User: The target is a PqqD family protein from Hyphomicrobiales.

Target sequence: MDSISEDACFEPVSNLEVSEVPDGFVIYDEPNGKVHYLNPTAAIIYSLCNGKKTVADIQSFIRSAYETDEKTELDGFFQELSDANLIVKRK

Starting nanobody, numbered sequentially along the chain: EVKLVESGGGLVQPGGSLRLSCAASGSLSSLLIVGWYRQTPGKQRDLVADIILGVLTFYGDSVKGRFTISRDNTKNTVYLQMNSLKPEDTAVYYCYGQTILPKEYWGQGTQVTVSS

The predicted pose of the binder on its target:
Amino acid sequence: MDSISEDACFEPVSNLEVSEVPDGFVIYDEPNGKVHYLNPTAAIIYSLCNGKKTVADIQSFIRSAYETDEKTELDGFFQELSDANLIVKRK
Amino acid sequence: EVKLVESGGGLVQPGGSLRLSCAASGSLSSLLIVGWYRQTPGKQRDLVADIILGVLTFYGDSVKGRFTISRDNTKNTVYLQMNSLKPEDTAVYYCYGQTILPKEYWGQGTQVTVSS
Repeated sequence: MDSISEDACFEPVSNLEVSEVPDGFVIYDEPNGKVHYLNPTAAIIYSLCNGKKTVADIQSFIRSAYETDEKTELDGFFQELSDANLIVKRK
Repeated sequence: EVKLVESGGGLVQPGGSLRLSCAASGSLSSLLIVGWYRQTPGKQRDLVADIILGVLTFYGDSVKGRFTISRDNTKNTVYLQMNSLKPEDTAVYYCYGQTILPKEYWGQGTQVTVSS
């Protein structure tokens, strides 16, 4: 579980169809016949996984934006997105 | 679809100031991230500054304290105020946008030259 490096950059898995809805994202994973729902926080984290920002950058942004220090909650989002094959590690 | 068009580049002396503008053809509210990157020949594009969620800013270490990014939603425009310019700031500056989906957009670039 603790394998997500703060220096890692993630990017979206290719060939996913993402739709914005009022309360987050719906992501269609055609290869696996799955539909994922992301709440607003997960959707923002997913979108920031653009290959240009590290996990540490994204965590710092979220903590600054929401004045929160719940680091274990944020690590969980990266792990869940990775486990669901929505993001993949780069470099 | 969003189109980004930069303006305001040019030649400036060290210590001078310059303001870049990036006009968006689509609504800026559709962009999660708007910002500026710069590139010198033979190097990759480096982050200069961006605004995330319309309110939160990041700056590259070399420009922090000298550059200020802002946006004007009524004019659908993003600005980069560059103060205390140095020769090392010489580069092509690109406007960058990313939707929440995410989809990336790049402007054509505008040259900034800081010459002593």

Every structure and binding effect discussed here is a computational prediction, not a measurement.

How does L32D change predicted affinity?

Model: Predicted affinity falls. The binder's L32, in CDR1, rests against target S47, and with aspartate the complex cannot be modelled reliably. A charge is probably costly in this nonpolar contact.

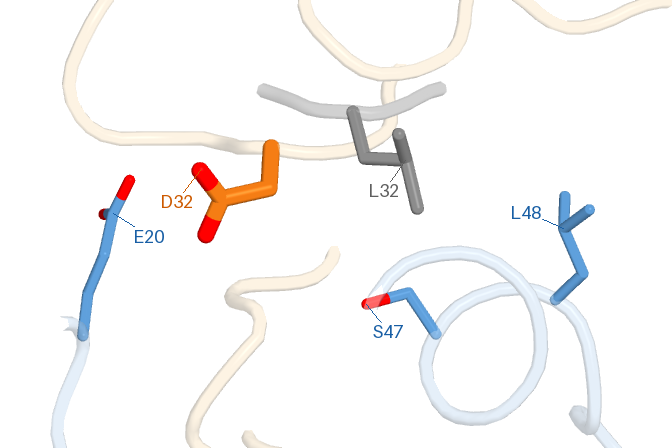
L32D near target E20, S47 and L48, with the old side chain gray, the new one orange and target residues blue. Throughout, dashed lines are the polar contacts of just the one model drawn; a bond that most other predictions lack is treated as absent in the text.

User: How does L32F/D50S/L101G compare with the starting design?

Model: It probably underperforms, and no dependable pose emerges. It alters the contact with target S47, removes the CDR2 salt bridge to target K53, and strips away the CDR3 side chain that lies against target V18 and S19. Any of these could be responsible.

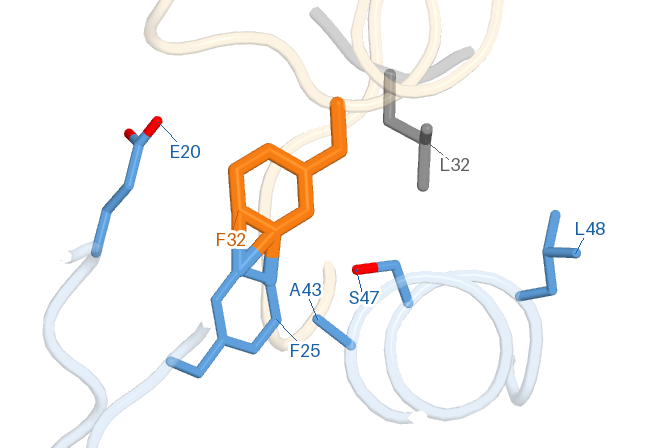
L32F near target E20, F25, A43, S47 and L48.

User: Following I100W, how well does the binder bind?

Model: It is predicted to bind far better, so this becomes the working design. Position 100 in CDR3 keeps its backbone hydrogen bond to target S47, while its side chain trades target F25 for I44. Neighboring contacts shift too: binder L32 gains target L48, and CDR2 rearranges around target F61. The larger ring may fill the space beside the target helix better.

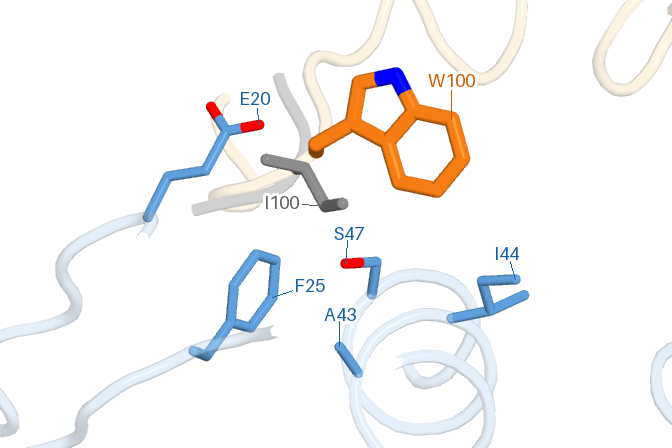
I100W among target E20, F25, A43, I44 and S47.

User: True or false: D50E/I52V/L53F strengthens binding.

Model: False; predicted binding gets much weaker. In CDR2, E50 keeps the salt bridge to target K53, but V52 loses target L48, and F53 leaves target F61 for I44 and A65. Binder I33 also loses L48. Poorer coverage of that leucine is a plausible cause, though no mutation is isolated.

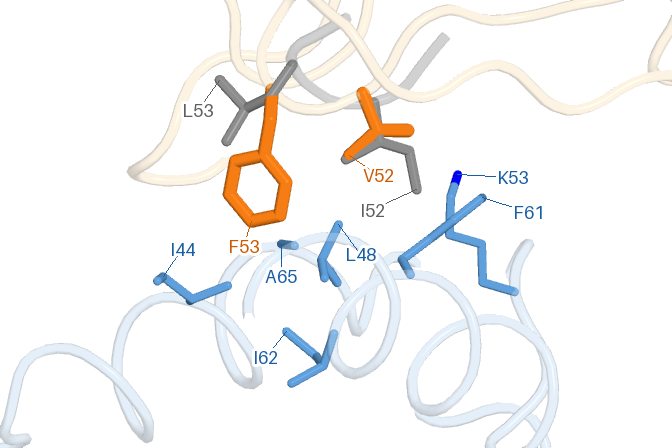
I52V and L53F with target I44, L48, K53, F61, I62 and A65.

User: In what direction, if any, would Q98R move binding?

Model: Sharply downward, by prediction. The binder's Q98, in CDR3, hydrogen-bonds to target N50 and the backbone of target S47. Arginine leaves the pose uncertain, perhaps because it is too long and cannot accept hydrogen bonds as an amide does.

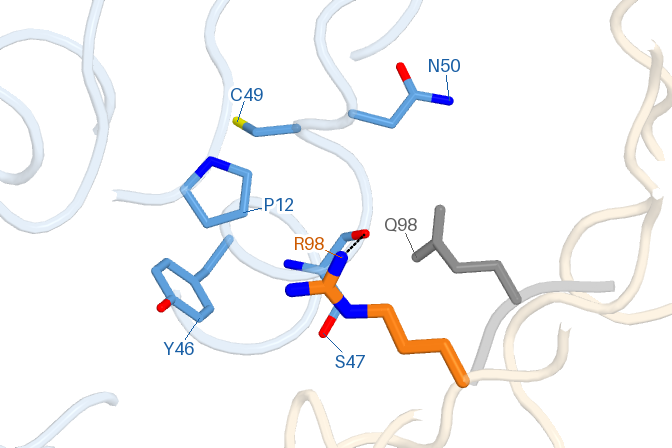
Q98R near target P12, Y46, S47, C49 and N50.

User: Up, down, or flat: binding after P102T?

Model: Down, in the prediction. The CDR3 proline sits against target S47, whereas threonine touches target P12 instead. Minor contacts appear elsewhere, so the contacts alone do not clearly explain the drop.

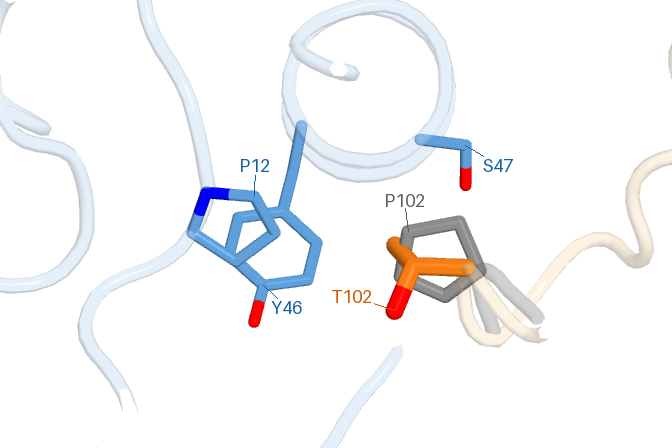
P102T beside target P12, Y46 and S47.

User: What happens to predicted affinity with D50P?

Model: It falls steeply, and the binder has no reliable placement. Proline cannot form the salt bridge that binder D50 makes with target K53, and it may also distort the strand at the base of CDR2.

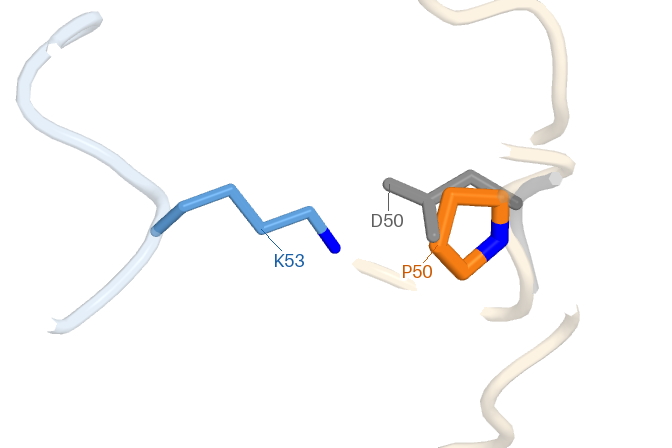
D50P and target K53, with the variant laid onto the earlier design's pose.

User: How does W100Y compare with the working design?

Model: It probably underperforms. Tyrosine keeps the backbone hydrogen bond to target S47 but touches target F25 instead of I44, much as the original isoleucine does. An aromatic ring alone seems insufficient to replace tryptophan.

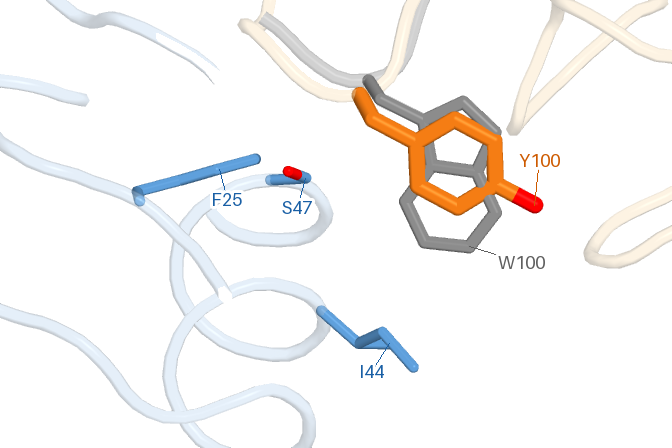
W100Y with target F25, I44 and S47.

User: Following V55S/L56G/P102N, how does binding compare?

Model: The variant is predicted to bind far worse, in a different pose. Binder V55 and L56 in CDR2 together cover target S60, F61, S64 and A65. Afterwards, S55 only grazes target T68, G56 has no lasting contact, and N102 leaves target S47 to hydrogen-bond with the backbone of the target's Y37. Losing two hydrophobic side chains may release CDR2, but the effects cannot be separated.

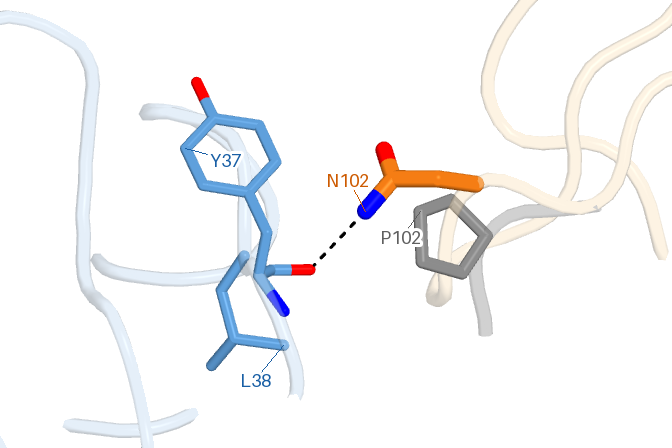
P102N near target Y37 and L38, with the old binder laid onto the new pose.

User: True or false: L32N strengthens binding.

Model: False; predicted binding weakens greatly, with no trustworthy pose. In the working design, binder L32 touches target S47 and L48. Asparagine is similar in size and uncharged, which suggests that polarity itself is unwelcome here.

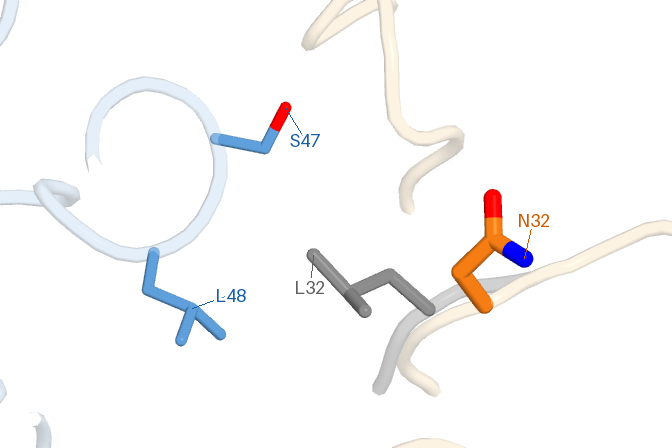
L32N beside target S47 and L48.

User: Which way, if any, would I52F move binding?

Model: Far downward, according to the prediction. Binder I52 nestles against target L48 and F61, and with phenylalanine the model finds no convincing arrangement. The ring is probably too bulky for that space.

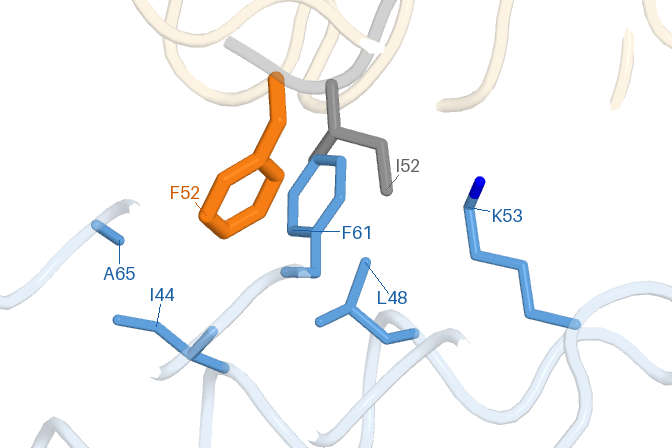
I52F among target I44, L48, K53, F61 and A65.

User: Up, down, or flat: binding after P102H?

Model: Up, by prediction, and this becomes the working design. Where proline rests only on target S47, histidine contacts target P12, Y46, S47 and N50, and hydrogen-bonds to the backbone of Y46, S47 and C49. Its ring probably reaches backbone groups at the helix end that proline and the shorter threonine cannot satisfy. Binder W100 also gains target F25, while binder Y96 loosens from target K52.

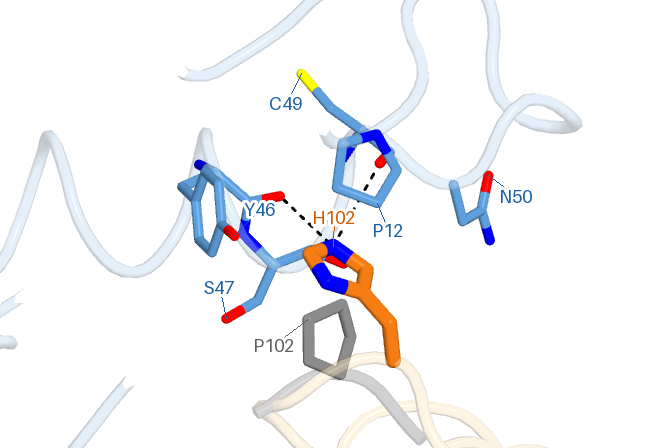
P102H with target P12, Y46, S47, C49 and N50.

User: How does L32P change predicted affinity?

Model: It falls sharply, and the pose becomes unreliable. Proline is nonpolar, but it probably lacks leucine's reach toward target S47 and L48 and may bend CDR1.

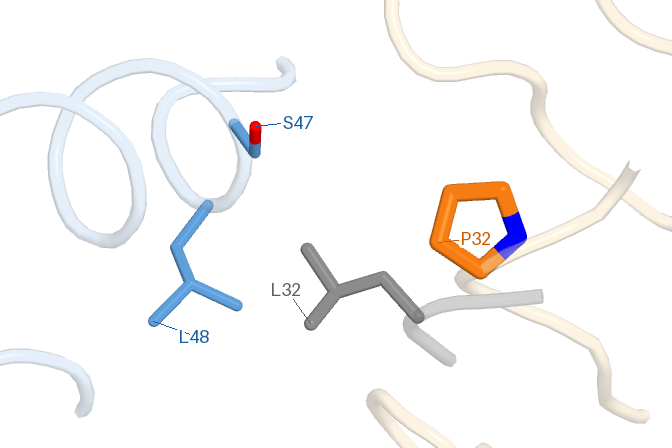
L32P beside target S47 and L48.

User: How does I33M/F58K/W100Y fare against the working design?

Model: It probably underperforms by a wide margin, and the pose shifts. M33 in CDR1 loses target L48, and K58 in CDR2 loses target D57 despite their opposite charges. Y100 leaves target F25, I44 and S47 for A42, E73, G76, F77 and E80. W100Y is already unfavorable alone, but the blame here cannot be apportioned.

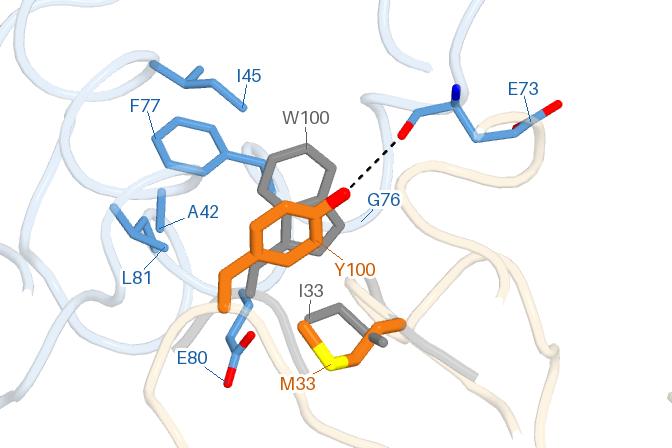
W100Y and I33M with target A42, I45, E73, G76, F77, E80 and L81, the old binder laid onto the new pose.

User: Following L32K/F58R/Y96T, how does the binder compare?

Model: It is expected to bind far worse, with no credible pose. Binder L32 covers target S47 and L48, F58 lies against target D57, and Y96 in CDR3 only brushes target N50 and K52. A charge at 32 is a likely suspect given the other polar substitutions there, though it is not tested alone.

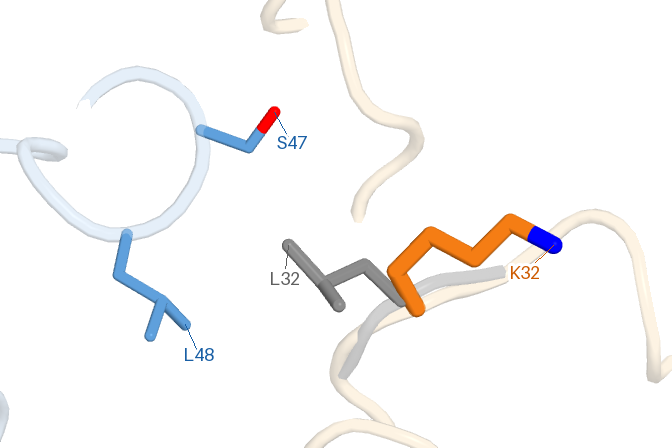
L32K and target S47 and L48, with the variant laid onto the earlier design's pose.

User: True or false: L56V/T57I/W100K strengthens binding.

Model: True, predicted binding improves, and all three mutations are kept. K100 gives up packing on target F25 and I44 for a salt bridge with target E20, keeping the backbone hydrogen bond to S47. V56 stays on target F61 and trades S60 for S64, while position 57 has no persistent contact before or after. Binder F58 regains target F61, and Y96 regains target K52. The new charge pair is a plausible contributor, but no variant isolates it.

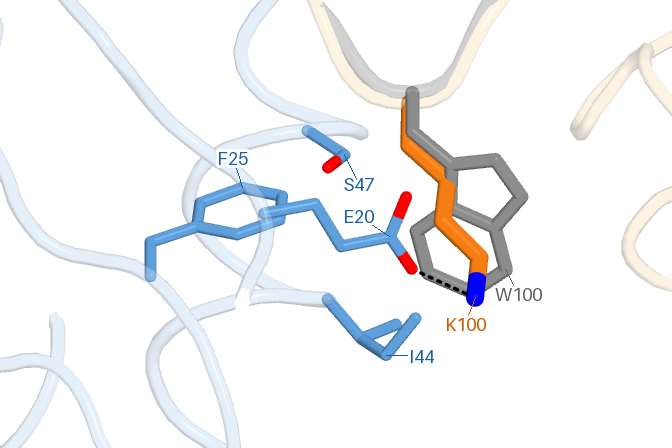
W100K with target E20, F25, I44 and S47.

User: Which design is best overall?

Model: The one carrying L56V/T57I/I100K/P102H. It is predicted to bind far better than the start, with a confidently modelled interface.

Its sequence: EVKLVESGGGLVQPGGSLRLSCAASGSLSSLLIVGWYRQTPGKQRDLVADIILGVVIFYGDSVKGRFTISRDNTKNTVYLQMNSLKPEDTAVYYCYGQTKLHKEYWGQGTQVTVSS

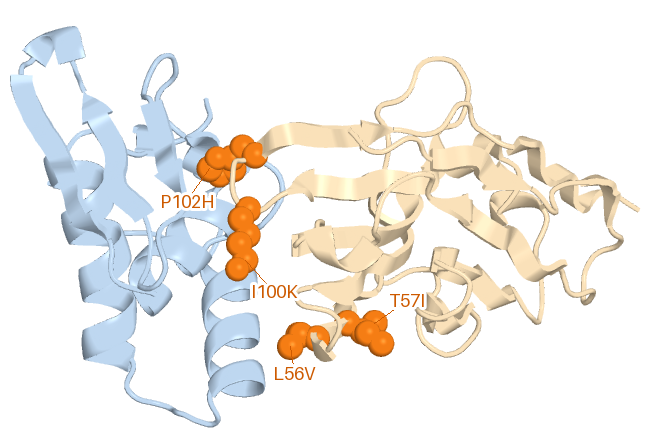
The final complex, with the target pale blue, the binder pale orange and side chains that differ from the start as orange spheres.

User: What does this target want from a binder?

Model: The predictions favor hydrophobic cover over target L48 and F61, supplied by binder L32, I33, I52, L53, V56 and F58. Around target S47 they favor precise hydrogen bonding, from the amide of binder Q98, from H102 and from the backbone at 100. The side chain at 100 does best as tryptophan against target I44 or, alongside L56V/T57I, as lysine paired with target E20. Binder D50 and E104 supply acids for target K53 and K52, and binder L101 covers target V18 and F25.

The predictions argue against polar residues or proline at binder position 32, proline at 50, a bulky ring at 52, arginine at 98, tyrosine at 100 and threonine at 102. Stripping the hydrophobic side chains from CDR2 also looks unfavorable, though that evidence comes only from combined mutations.